# Reading a nanobody interface on a DUF4248 protein

Our target is a DUF4248 domain-containing protein from Bacteroides pyogenes, possibly just one domain of it. The site is a mostly helical surface that mixes small nonpolar, aromatic and charged side chains.

Here is the target: MKTLTTYEINGFKPFSELAKEYFPNYATTSASAKRMRKDIQKNAVLRAELEAAHYTMQTTMLSPEMQRIIYKHWGMPKMRLALT

And here is our starting binder, a nanobody: QVQLVESGGGLVQAGGSLRLSCTASGRTSSILAMAWFRQAPGKEREFLATVMWSDGSTYYMDSVKGRFTISRDKGKNTVYLQMDSLKPEDTAVYYCTAELDDERSKNYWGQGTQVTVSS

Numbering runs sequentially along each chain, without an antibody scheme. Every structure and binding outcome we discuss is computed, and none has been measured.

At the start, the nanobody's framework and CDR1 cover target Ala44 and Val45. CDR3 reaches target Asp39, Lys42, Asn43, His73 and Trp74, while CDR2 touches Lys72. We compare each mutant with the current lead, initially this starting design.

## R104K

With R104K in CDR3, binding is expected to fall far below that of the current lead. Binder Arg104 packs against target Trp74, and its backbone hydrogen-bonds to Asn43 and Trp74. The lysine mutant has no reliable pose. Lysine keeps the charge, so the missing ingredient may be arginine's flat guanidinium group.

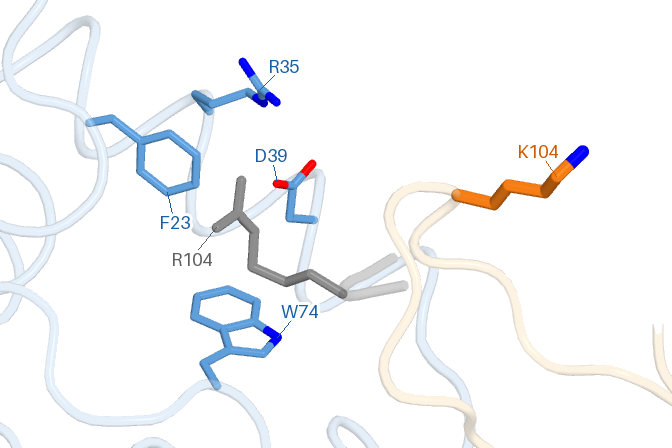
R104K laid onto the earlier pose, with the old side chain gray, the new one orange, and target Phe23, Arg35, Asp39 and Trp74 blue. These views use one predicted model apiece and draw its polar contacts as dashes; the description keeps to bonds found in a majority of the models.

## A33L

If we make A33L in CDR1, the current lead is predicted to be outperformed. Binder Ala33 has no steady contact, whereas leucine reaches target Val45, plausibly burying more of that nonpolar side chain. We carry Leu33 forward.

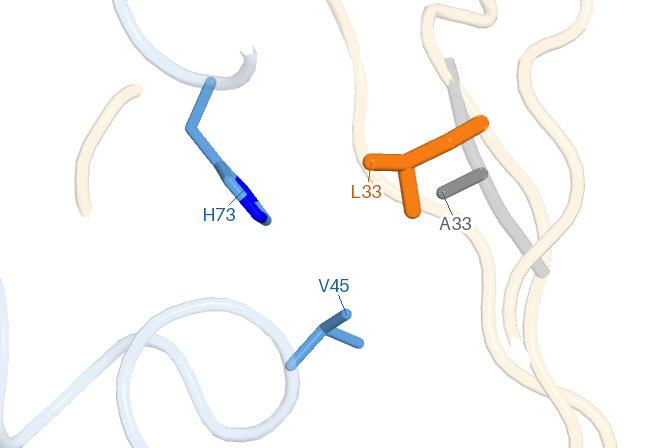
A33L with target Val45 and His73.

## T97D

The mutant bearing T97D, at the base of CDR3, is modelled to bind less tightly than the current lead. Both side chains only graze target Val45. Binder Phe47 and Thr50 gain packing on that valine, but Ala35 loses it, Arg104 leaves target Phe23, and Asn107 loses its hydrogen bond to target Asn43. A charge beside a nonpolar patch may unsettle the fit, and we keep threonine.

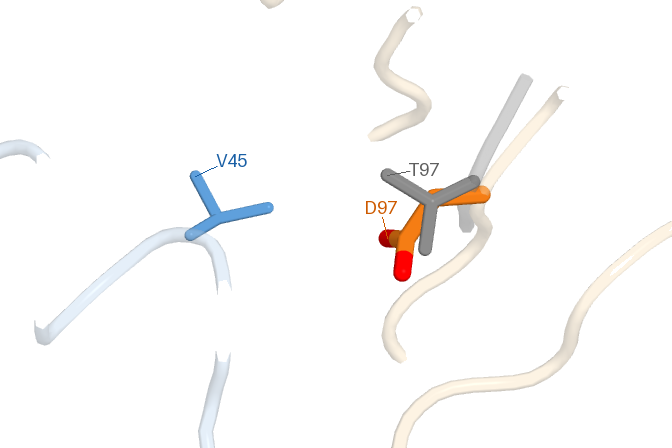
T97D with target Val45.

## T50G

With T50G in CDR2, predicted binding is far weaker. Binder Thr50 hydrogen-bonds to target Glu49 in the current lead, and the mutant cannot be placed with confidence. Glycine removes the hydroxyl and frees the backbone, and either could matter. Thr50 stays.

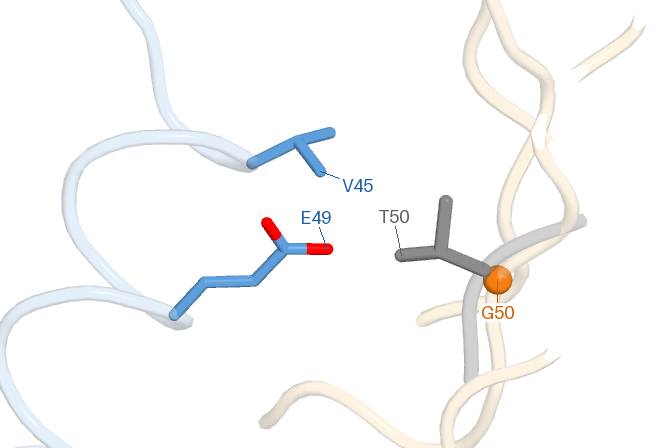
T50G laid onto the earlier pose, with target Val45 and Glu49.

## D101Q

Next we alter CDR3 by D101Q, and the predicted grip stays about as it was. Neither residue touches the target steadily, which may explain why the charge matters little. Binder Arg104 loses its packing on target Phe23 at no evident cost. We retain Asp101.

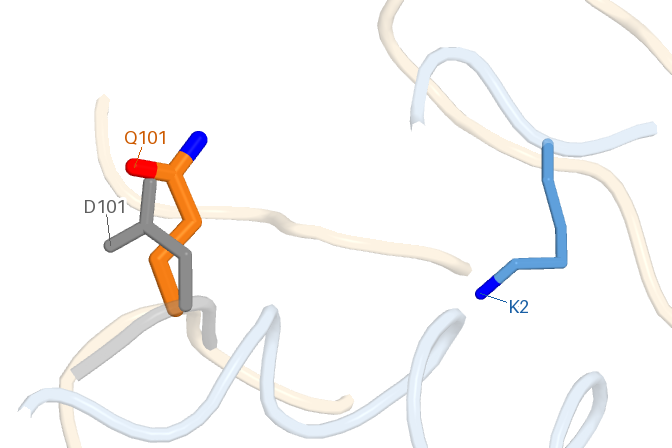
D101Q with target Lys2.

## Y59A

We change CDR2 by Y59A, and what follows is a severe impairment of computed binding. Binder Tyr59 lies against target Glu49, while the alanine mutant finds no dependable pose. A methyl group probably cannot replace the ring's broad surface, so the current lead stands.

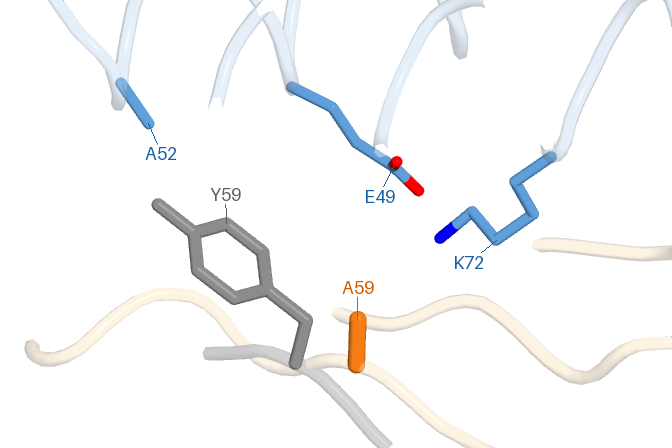
Y59A with target Glu49, Ala52 and Lys72.

## L33Y

Once we introduce L33Y, binding is expected to drop sharply relative to the current lead. Binder Leu33 rests on target Val45, and with tyrosine the model no longer settles on a pose. A rigid aromatic ring may be too bulky here. We keep leucine.

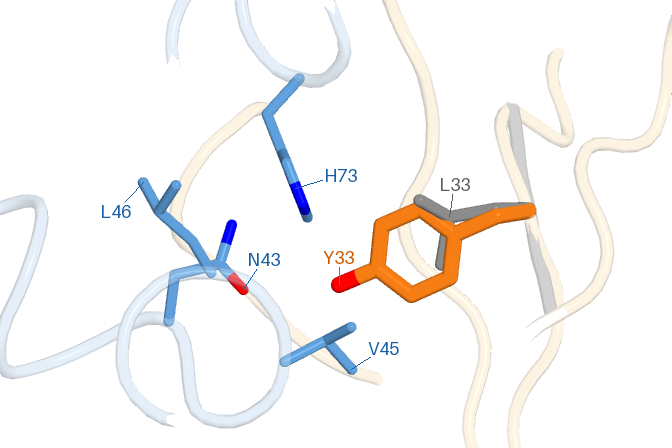
L33Y laid onto the earlier pose, with target Asn43, Val45, Leu46 and His73.

## E99K

If E99K goes into CDR3, the current lead is predicted to remain the better binder. Binder Glu99 hydrogen-bonds to target Asn43 and His73 and packs on the histidine. The mutant adopts a different pose, with lysine against target Leu81 and hydrogen-bonded to the backbone of Thr84. A long, positive side chain seems ill-suited to the original spot, and we leave it behind.

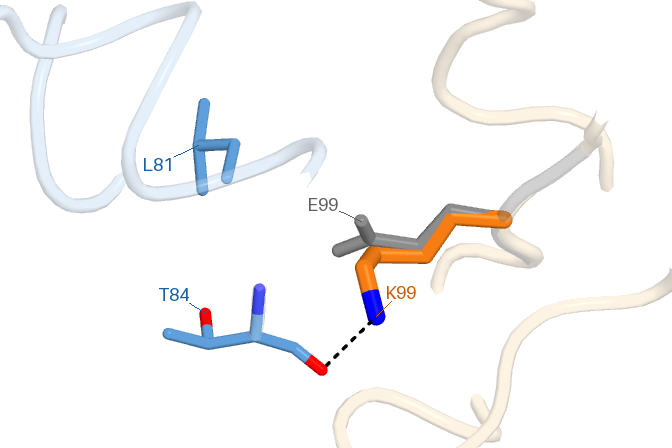
E99K with target Leu81 and Thr84, the old binder laid onto the new pose.

## R104P

The mutant bearing R104P is predicted to engage the target far less tightly. In the current lead, binder Arg104 packs on target Phe23 and Trp74 and makes its two backbone hydrogen bonds. Proline yields no trustworthy pose. It lacks a backbone NH, constrains the loop and offers no extended flat face, any of which could contribute. Arginine stays.

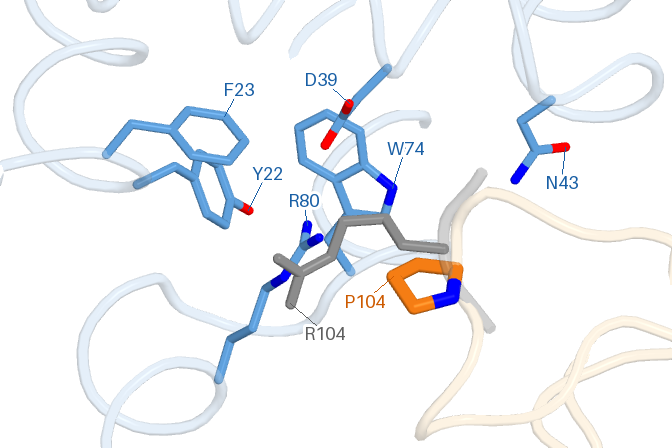
R104P with target Tyr22, Phe23, Asp39, Asn43, Trp74 and Arg80.

## R104F

With R104F, the modelled binder appears to hold on about as tightly as the current lead. Phenylalanine preserves packing on target Phe23 and Trp74 and adds Arg80. The backbone hydrogen bond to Asn43 survives, while the one to Trp74 goes. This suggests that a flat surface matters more here than positive charge. With no clear gain, we keep Arg104.

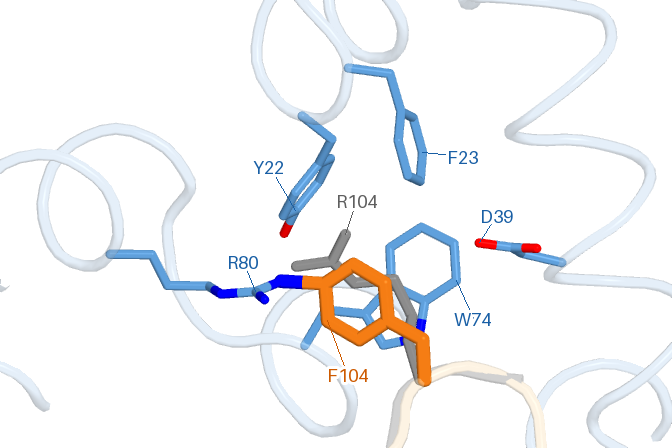
R104F with target Tyr22, Phe23, Asp39, Trp74 and Arg80.

## R104K, on the Leu33 background

We alter the binder by R104K again, now with Leu33 present, and its predicted grip is greatly loosened. Arginine's contacts with target Phe23, Asn43 and Trp74 give way to an uncertain pose. Lysine has now fared badly on two backgrounds, supporting shape over charge. We discard it.

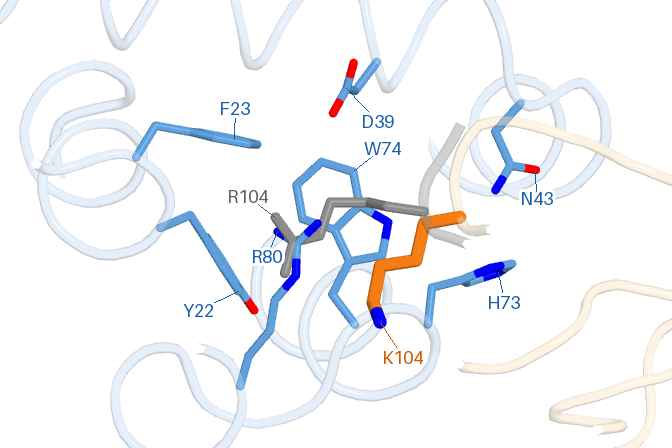
R104K with target Tyr22, Phe23, Asp39, Asn43, His73, Trp74 and Arg80.

## Y59F

We change the binder by Y59F, and the predicted result is enhanced binding. Tyrosine packs on target Glu49, whereas phenylalanine only brushes Glu49 and Ala52, and binder Arg104 loses contact with target Phe23. These contacts do not explain the gain. Alongside the alanine mutant, though, the result suggests that the ring is useful and the hydroxyl dispensable. Phe59 joins the current lead.

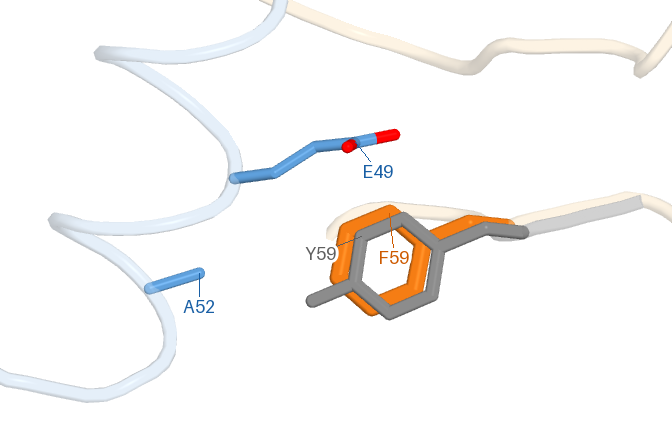
Y59F with target Glu49 and Ala52.

## S105T

With S105T in CDR3, binding is expected to stay roughly level with the current lead. Serine and threonine both pack against target Asp39 and Lys42, so the extra methyl group seems tolerated without adding much. We stay with serine.

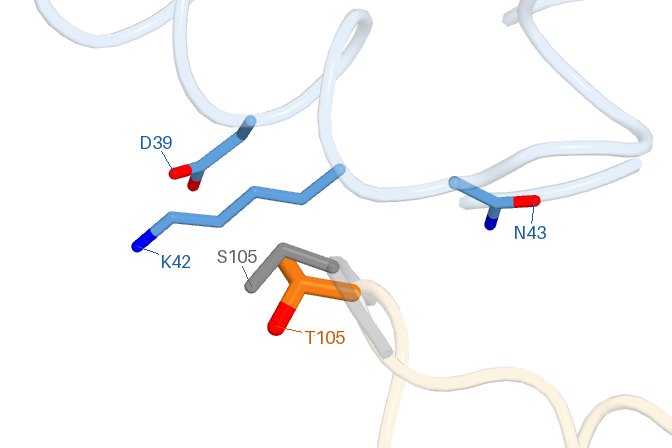
S105T with target Asp39, Lys42 and Asn43.

## E99T

If we make E99T, the mutant is predicted to surpass the current lead. Glutamate's hydrogen bonds to target Asn43 and His73 disappear, and threonine only skims Asn43 and Val45. Meanwhile, binder Leu33 gains packing on His73. A short, neutral residue may leave room for that contact and avoid burying a charge, which neither glutamate nor lysine would do. We carry Thr99 forward.

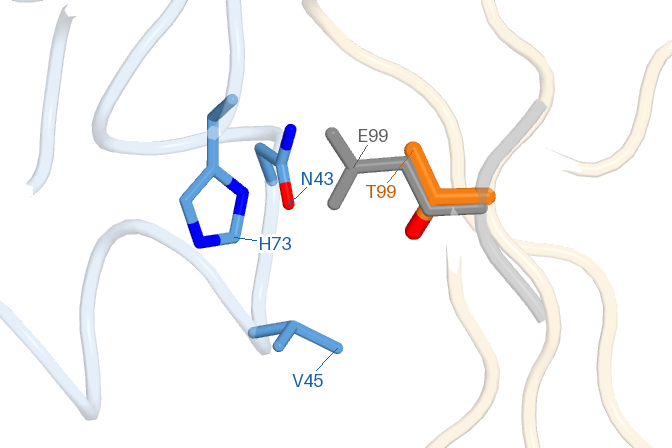
E99T with target Asn43, Val45 and His73.

## L33F

The mutant bearing L33F binds far less tightly than the current lead, by prediction. Binder Leu33 now spans target Val45 and His73, and phenylalanine leaves us without a convincing pose. Since both aromatics fare badly, the ring's size or shape is a likelier problem than tyrosine's hydroxyl. Leucine remains.

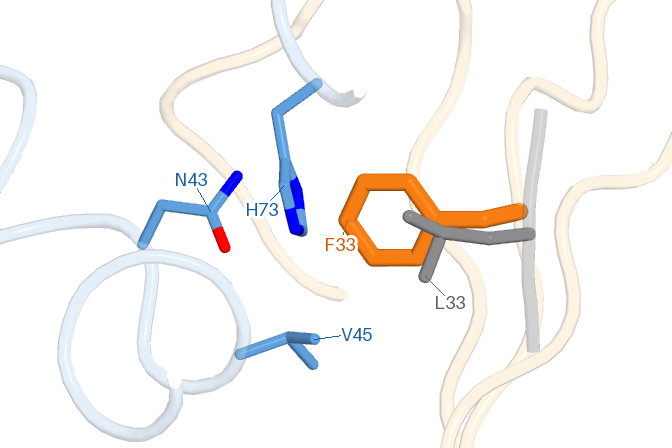
L33F with target Asn43, Val45 and His73.

## S29F

With S29F in CDR1, the modelled binder appears to hold the target less tightly. Neither residue makes steady contact, yet CDR3's contacts shift. Binder Arg104 trades its hydrogen bond to target Trp74 for one to the backbone of His73, and Ser105 loses target Asp39 and Lys42. The effect looks indirect, and we keep Ser29.

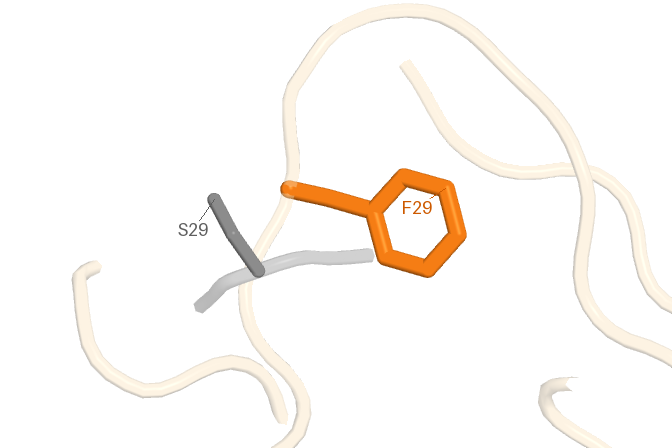
S29F, with no target residue close enough to be drawn.

## A35F

We alter CDR1 by A35F, and the predicted grip is drastically loosened. Binder Ala35 sits directly against target Val45, and the phenylalanine mutant has no well-defined pose. There is probably no room for a ring, so we keep alanine.

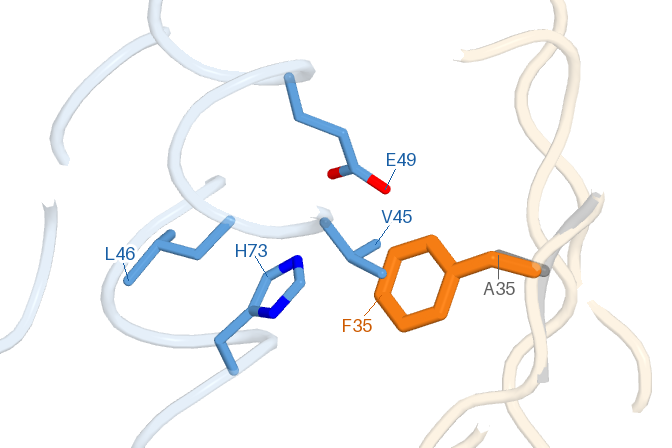
A35F laid onto the earlier pose, with target Val45, Leu46, Glu49 and His73.

## The final design

The best design combines A33L, Y59F and E99T. It has a confidently modelled interface and is predicted to bind far better than the starting nanobody.

Its sequence is: QVQLVESGGGLVQAGGSLRLSCTASGRTSSILLMAWFRQAPGKEREFLATVMWSDGSTFYMDSVKGRFTISRDKGKNTVYLQMDSLKPEDTAVYYCTATLDDERSKNYWGQGTQVTVSS

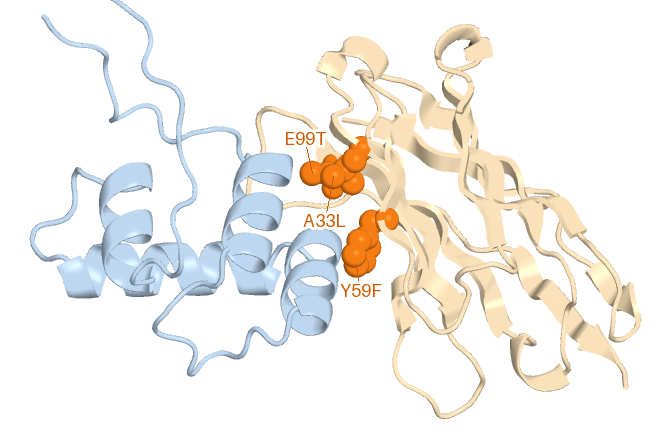
The whole final complex, with the target pale blue, the binder pale orange and side chains that differ from the start as orange spheres.

## What this target wants

The predictions favor a snug nonpolar cover over target Ala44 and Val45, supplied by binder Leu33, Ala35, Phe37 and Trp109. Leu33 also joins Leu32 on target His73. Around target Ala48, Glu49 and Ala52, they favor a hydrogen-bonding threonine at binder position 50 and a ring at 59, preferably phenylalanine. Binder Phe47 and Met61 pack there too, and Met52 meets target Lys72, though these three are untested.

In CDR3, the models favor short, neutral threonines at 97 and 99, and a flat side chain, arginine or phenylalanine, at 104 against target Trp74. Serine or threonine serves at 105, while the untested Asn107 hydrogen-bonds to target Asn43 and the backbone of Ala44.

The predictions argue against aromatics at binder positions 29, 33 and 35, aspartate at 97, lysine at 99 or 104, proline at 104, and trimming 50 to glycine or 59 to alanine.